# Designing a minibinder for a bacterial ABM domain-containing protein

The target is an ABM domain-containing protein from bacteria.

Target sequence: MIYVIATIELEPGSREQFLAAFHALVPLVHAEQGCLEYGPAIDVATGLGPQLPLRSNVVTVMEKWESIEALKTHLIAPHMDEYRTKVSDIVLGMQLQVVEPA

Starting binder sequence: QTPRERYERRRREYAPLFRETYRLGKAAGLSDKLVYKTLKWALIENPGVDDEEELREEFRAALARAVARAQ

Here is the predicted structure of the unmutated complex.
Amino acid sequence: MIYVIATIELEPGSREQFLAAFHALVPLVHAEQGCLEYGPAIDVATGLGPQLPLRSNVVTVMEKWESIEALKTHLIAPHMDEYRTKVSDIVLGMQLQVVEPA
Amino acid sequence: QTPRERYERRRREYAPLFRETYRLGKAAGLSDKLVYKTLKWALIENPGVDDEEELREEFRAALARAVARAQ
């Protein structure tokens, strides 16, 4: 079992458009073999000192997969290609962190 | 460094490779828009690839997939 945190940076003002496309993707990802959790998140203000400034043009994707193999299969799935086509004009960058329980 | 900053830096650093591969996509019959989107995504999704030859392979693989889908 692995945790995946994706950080997706978007064109300013495009986050609602991105989330609409992403919400349509989520049920398809949930149906994939080995998907345990998959969903978008946005920064929320808490007032806590350790919290860094909010990022208004970022979506964080919170994921849990049974295995690295399940994650790799997910990244090449046909519905991921459809998603990429829908959002290619508004995504400015992305990165993954892949971690396991210690 | 933010994902956008990393993408922008690498877009500048690998600009000759991007242009070289863009011309290959055009020669293969893909539209300007499709070639650009294909290479942009290949660069965005591979932020950990810092070797020019490895990145060239990623770009060419992405173009090959795009050509196959266009058929």
């Amino acid at each position: 079992m692995i945790y995946v945190i994706a950080t997706i940076e978007l064109e300013p003002g495009s986050r609602e458009q991105f989330l609409a496309a992403f919400h349509a993707l989520v049920p398809l990802v949930h149906a994939e073999q080995g998907c345990l959790e998959y969903g978008p998140a946005i920064d929320v203000a808490t007032g806590l000192g350790p919290q860094l400034p909010l990022r208004s043009n970022v979506v964080t994707v919170m994921e849990k997969w049974e295995s690295i193999e399940a994650l790799k299969t997910h990244l090449i799935a046909p519905h991921m290609d459809e998603y990429r086509t829908k959002v290619s004009d508004i995504v400015l960058g992305m990165q993954l962190q892949v971690v396991e329980p210690a | 460094q933010t994902p956008r900053e990393r993408y922008e830096r690498r877009r500048r650093e690998y600009a000759p490779l991007f242009r070289e591969t863009y011309r290959l996509g055009k020669a293969a019959g893909l539209s300007d828009k499709l070639v650009y989107k294909t290479l942009k995504w290949a660069l965005i999704e591979n932020p950990g690839v810092d070797d020019e030859e490895e990145l060239r392979e990623e770009f060419r693989a992405a173009l090959a997939r795009a050509v196959a889908r266009a058929q």

Every structure and binding outcome here is a computational prediction, and none comes from an experiment.

## The far end of helix 2

Q: Is a design with the binder substitutions Q1H and I44F expected to bind less well than the starting baseline?

A: Yes, weaker binding is predicted. Binder Q1 has no consistent contact with the target, while I44, on helix 2, rests against target V91, G93 and M94. The new design cannot be placed reliably on the target. A rigid aromatic ring may be too bulky for that patch, but the effects of the two substitutions cannot be separated.

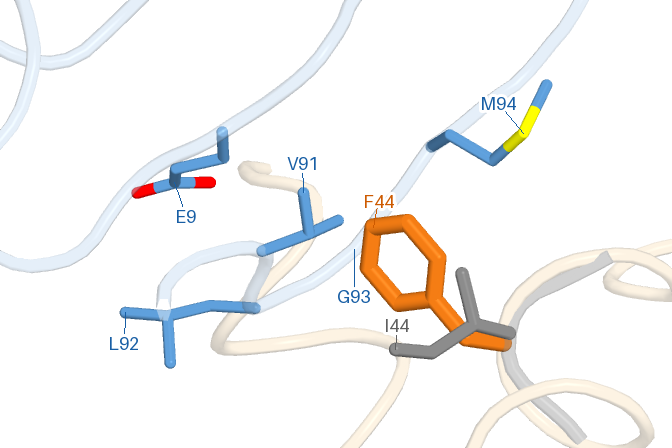
I44F is overlaid on the earlier design's pose near target V91, G93 and M94, with the old side chain gray, the new one orange and target residues blue. Only one of the repeated predictions is pictured each time, with dashes for its possible hydrogen bonds; some don't hold up in repeat predictions, and the text doesn't count them.

Q: Does E45M raise, lower or preserve predicted binding?

A: It raises it greatly. Binder E45, on helix 2, forms a salt bridge with target R84, whereas methionine reaches target L75 and M94. Burying a flexible, nonpolar side chain against these hydrophobic residues probably pays better than the charge pair did. Nearby, binder K37 gains a hydrogen bond to the backbone of target T85, and binder W41 loses touch with target V87. E45M joins the baseline.

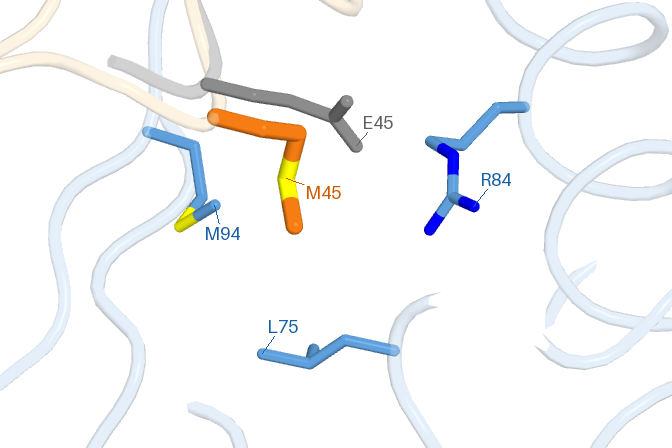
E45M is shown with target L75, R84 and M94.

## Helix 3 and the N-terminal end

Q: Would R69F make the binder better?

A: Probably not; it looks worse in the prediction. Binder R69, on helix 3, lies against target D81 and forms a salt bridge with it. Phenylalanine keeps no lasting contact with the target, which suggests that a stiff, nonpolar ring is a poor match for this acidic surface.

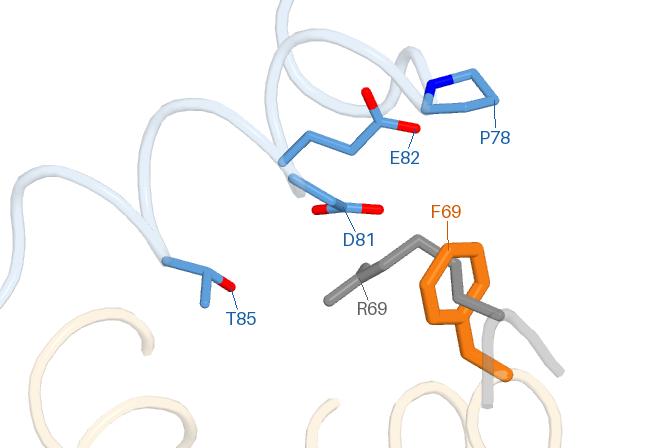
R69F is shown with target P78, D81, E82 and T85.

Q: Should we expect T2Y to bind less well than the baseline?

A: Yes, weaker binding is expected. Binder T2, in the N-terminal loop, hydrogen-bonds to target E9. The much longer tyrosine only grazes E9, presumably because its hydroxyl sits too far out to take over the bond. Binder R4 gains a salt bridge with E9, but that does not appear to compensate.

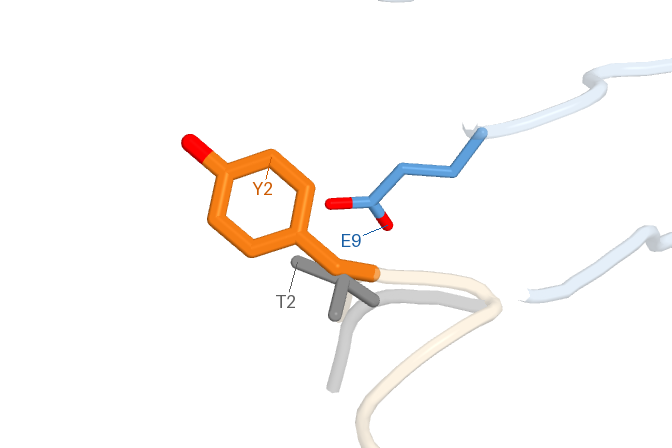
T2Y is shown with target E9.

Q: Does R6I raise, lower or preserve predicted binding?

A: It preserves it. Binder R6, on helix 1, hydrogen-bonds to target Q95, and isoleucine simply leans on the same residue. An exposed hydrogen bond competes with water and often adds little, which may explain the even trade. The baseline keeps R6.

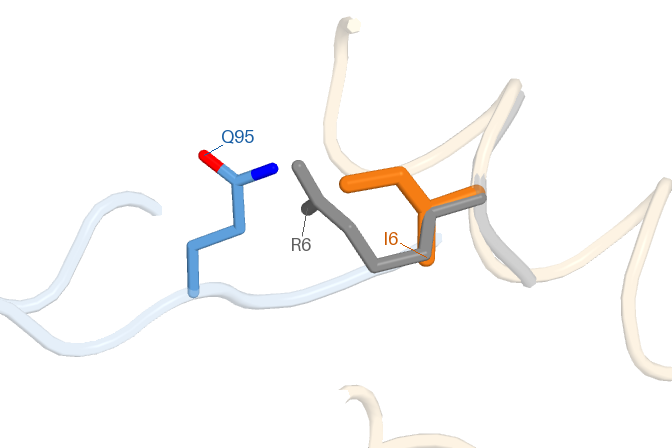
R6I is shown with target Q95.

Q: Would R69M improve the binder?

A: Probably not; predicted binding looks unchanged. Methionine gives up the salt bridge with target D81 but still lies against that residue, while binder M45 slips away from target L75. Since phenylalanine lost contact here and fared worse, staying against this helix of the target may matter more than carrying a charge. The baseline keeps R69.

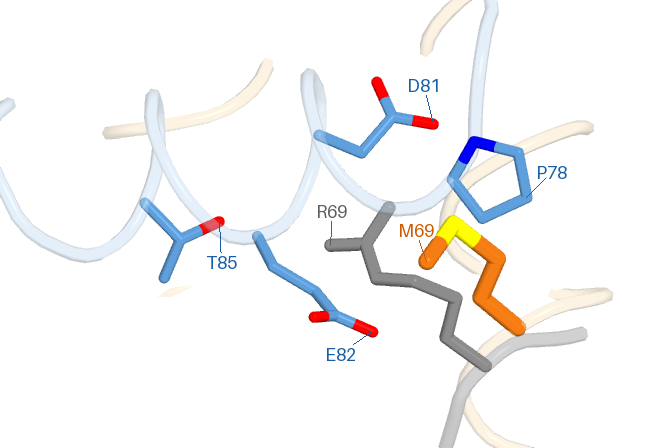
R69M is shown with target P78, D81, E82 and T85.

## Along helix 2

Q: Is the I44V design predicted to bind less well than the baseline?

A: Yes, weaker binding is predicted. In the baseline, binder I44 touches target G93 and M94. Valine, one carbon smaller, keeps G93 but no longer reaches M94, so the patch is probably underfilled. The binder's N-terminal end also shifts: T2 loses its hydrogen bond to target E9, P3 moves from target G93 and M94 to E9 and L92, and R4 pairs with target E11.

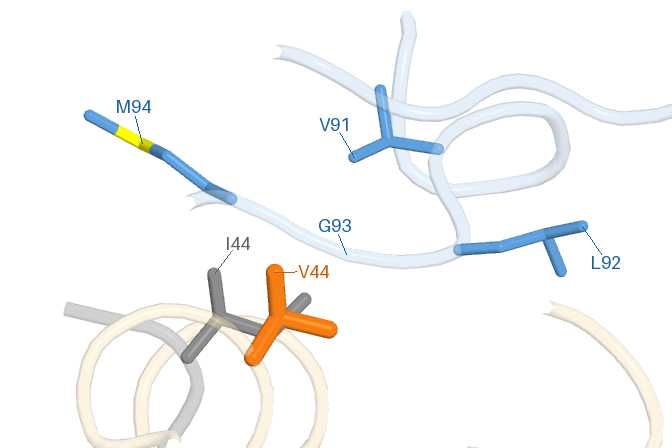
I44V is shown with target V91, L92, G93 and M94.

Q: What does K40W do to predicted binding?

A: It lowers it sharply. Binder K40 hydrogen-bonds to the backbone of target S88 and V91, where a helix gives way to a loop. A lysine's charged tip suits the free carbonyl oxygens found at such helix ends. With tryptophan, no dependable bound arrangement emerges, probably because the large ring cannot reproduce those bonds and crowds the site.

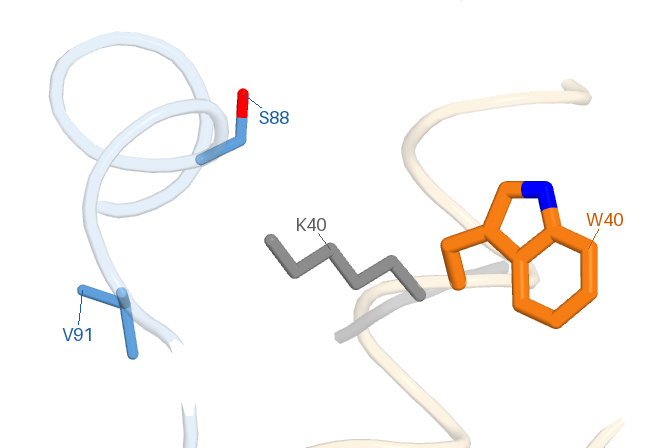
K40W is shown with target S88 and V91.

Q: Would Y36R make the binder better?

A: Probably, yes; predicted binding improves. Neither tyrosine nor arginine holds a consistent target contact from this helix 2 position, and the only change at the interface is that binder I44 loses touch with target G93. The contacts do not explain the gain, although added positive charge might suit the acidic target. Y36R joins the baseline.

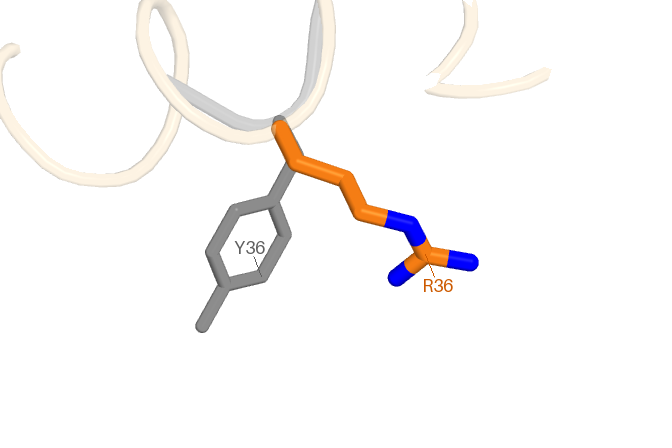
Y36R is shown, with no target residue close enough to draw.

## Contacts from all three helices

Q: Should we expect R4N to bind less well than the baseline?

A: No, comparable binding is expected. Binder R4, on helix 1, makes a backbone hydrogen bond with target E9 and lies against target E9 and L92. Asparagine does the same, and binder I44 regains target G93. These contacts apparently need neither the length nor the charge of arginine. The baseline keeps R4.

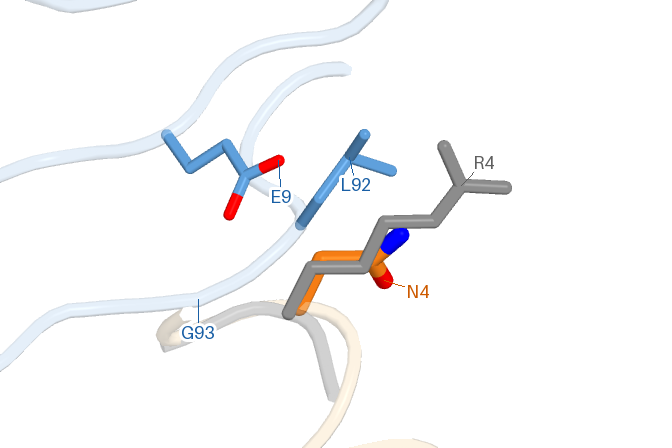
R4N is shown with target E9, L92 and G93.

Q: Do L34R and R69N together raise, lower or preserve predicted binding?

A: They preserve it. Binder L34, on helix 2, only brushes target T85, whereas arginine hydrogen-bonds to it. At binder position 69, asparagine replaces the salt bridge to target D81 with a hydrogen bond. The N-terminal end shifts as it did with I44V, so that shift need not be costly in itself. The substitutions may each be neutral or may cancel out, and neither is kept.

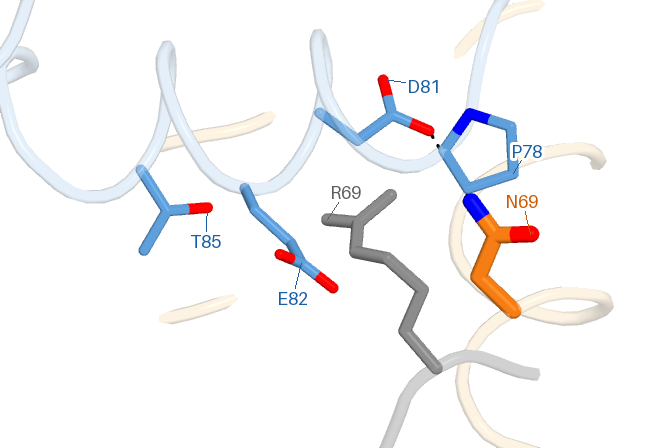
R69N is shown with target P78, D81, E82 and T85.

Q: Would R4W with W41F improve the binder?

A: Probably not; the prediction looks far worse. In the baseline, binder R4 meets target E9 and L92, while binder W41, on helix 2, lies against target R84 and V91 and hydrogen-bonds to the R84 backbone. The new design has no trustworthy placement on the target. Tryptophan may crowd position 4, or phenylalanine may fit position 41 badly, but this design cannot tell us which.

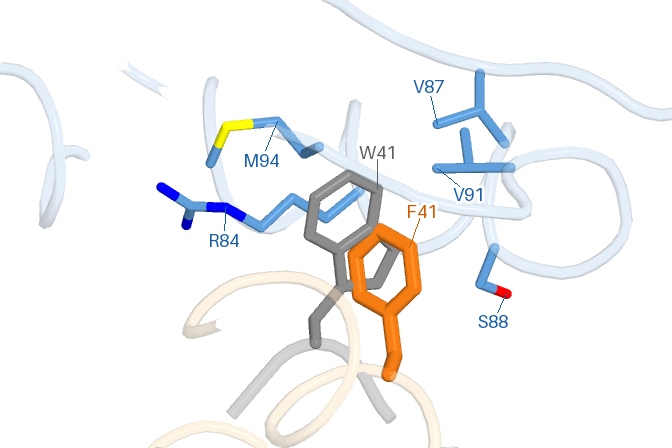
W41F is shown with target R84, V87, S88, V91 and M94.

Q: Is a design with W41M and R69M expected to bind less well than the baseline?

A: No, better binding is predicted. Binder M41 gives up the hydrogen bond to the target R84 backbone but nestles among target R84, S88 and V91. Binder M69 trades the salt bridge with target D81 for contact with target E82. Binder I44 picks up target V91 and G93, and binder K37 swaps its bond to target T85 for a salt bridge with target D89. Binder R6 lets go of target Q95.

A slimmer, flexible residue at position 41 may let helix 2 settle more snugly. R69M alone was neutral, which hints that W41M matters more, but that was on an earlier baseline and W41M is never tested alone. Both substitutions join the baseline.

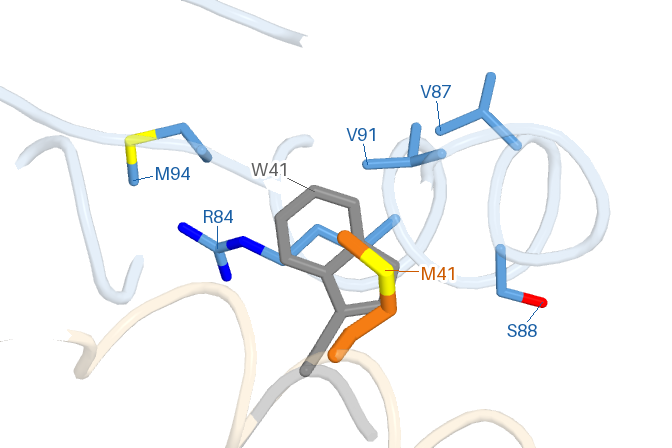
W41M is shown with target R84, V87, S88, V91 and M94.

## The start of helix 2, and helix 1

Q: Does K33D raise, lower or preserve predicted binding?

A: It raises it. Neither lysine nor aspartate keeps contact with the target from this spot early in helix 2. However, the salt bridge to target D89 passes from binder K37 to binder R36, the arginine introduced earlier. The effect is presumably indirect: aspartate may help orient R36, and negative charge tends to stabilize the beginning of a helix. K33D joins the baseline.

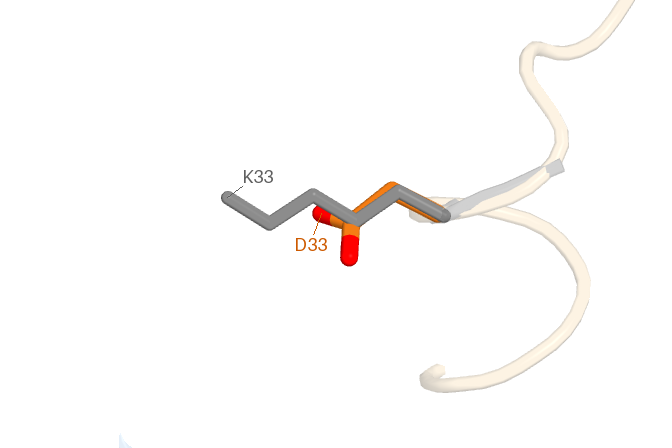
K33D is shown, with no target residue near enough to draw.

Q: Would T21G make the binder better?

A: Probably not; predicted binding looks unchanged. Binder position 21, on helix 1, has no regular contact with the target as either threonine or glycine. Glycine usually destabilizes helices, but no such cost is evident in this outcome. The baseline keeps T21.

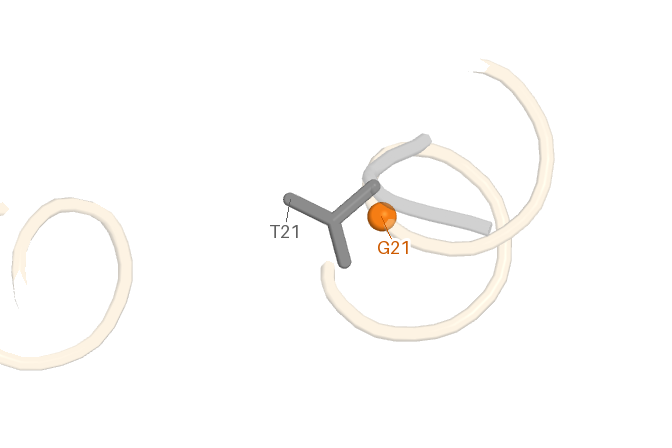
T21G is shown, with no target residue close enough to draw.

Q: Should we expect R4P to bind less well than the baseline?

A: No, comparable binding is expected. Proline has no backbone NH to donate, and position 4 loses its hydrogen bond to target E9 while still touching target L92. Binder R6 forms a salt bridge with E9, and binder P3 moves from target G93, M94 and Q95 to E9 and L92. These new contacts may offset the loss, and proline is generally tolerated in a helix's first turn. The baseline keeps R4.

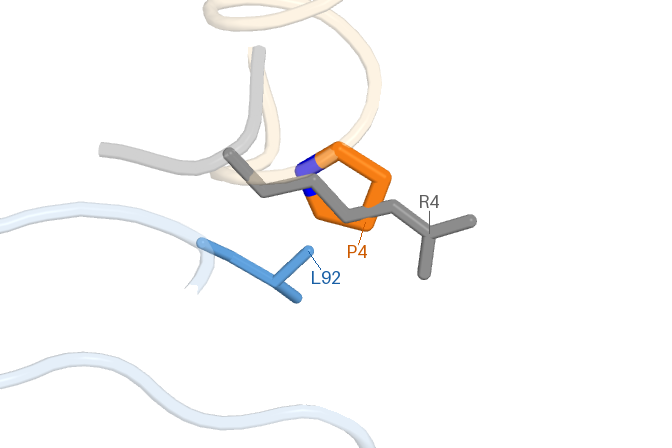
R4P is shown with target L92, with the old binder overlaid on the new pose.

Q: What does Y7L do to predicted binding?

A: It raises it. Binder position 7, on helix 1, rests against target L92 both before and after. Binder P3 again leaves target G93, M94 and Q95 for E9 and L92, and binder R4 gains a salt bridge with target E11. Similar shifts accompany designs that do not improve, so a likelier reason is that the compact leucine fits L92 better than tyrosine does. Y7L joins the baseline.

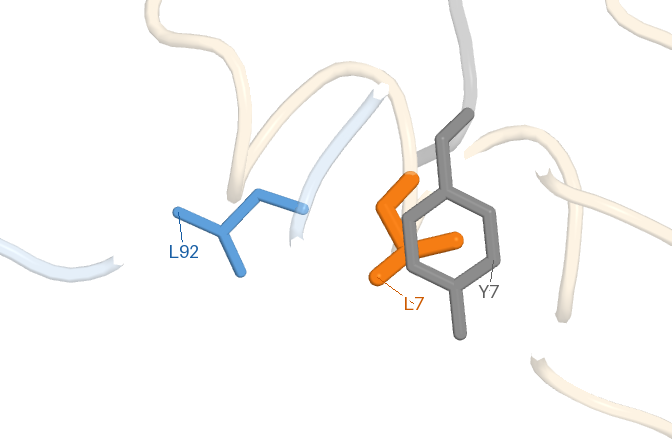
Y7L is shown with target L92.

## What this target wants from a binder

The best design carries Y7L, K33D, Y36R, W41M, E45M and R69M. It is predicted to bind far better than the starting design, with a confidently modelled interface.

Final binder sequence: QTPRERLERRRREYAPLFRETYRLGKAAGLSDDLVRKTLKMALIMNPGVDDEEELREEFRAALARAVAMAQ

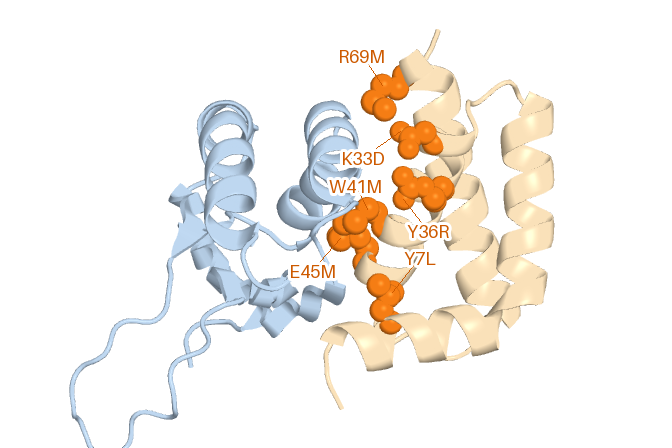
The final complex has the target in pale blue and the binder in pale orange, with side chains that differ from the start as orange spheres.

The predictions favor a nonpolar face on binder helix 2. Methionine at 45 brings the largest gain and ends up against target R84 and M94. Isoleucine at 44 covers target V91 through M94, and methionine at 41 fits among target R84, S88 and V91. Beside them, lysine at 40 bonds to the backbone of target S88 and V91. On helix 1, leucine is favored at 7, against target L92.

Around this core, the favored design sets arginines against the target's acidic residues: binder R36 with D89, R4 with E11, R6 with E9, and R65 with D81, though R65 also sits near the like charge of target R84. Aspartate at binder position 33 seems to help indirectly. Binder positions 4, 6 and 69 all tolerate some uncharged replacements, and methionine at 69 lies against target D81 and E82.

The predictions disfavor shrinking binder I44 to valine and placing aromatic rings at binder positions 2, 40 or 69. New aromatics at 4, 41 and 44 also warrant caution, although each is tested only alongside another substitution.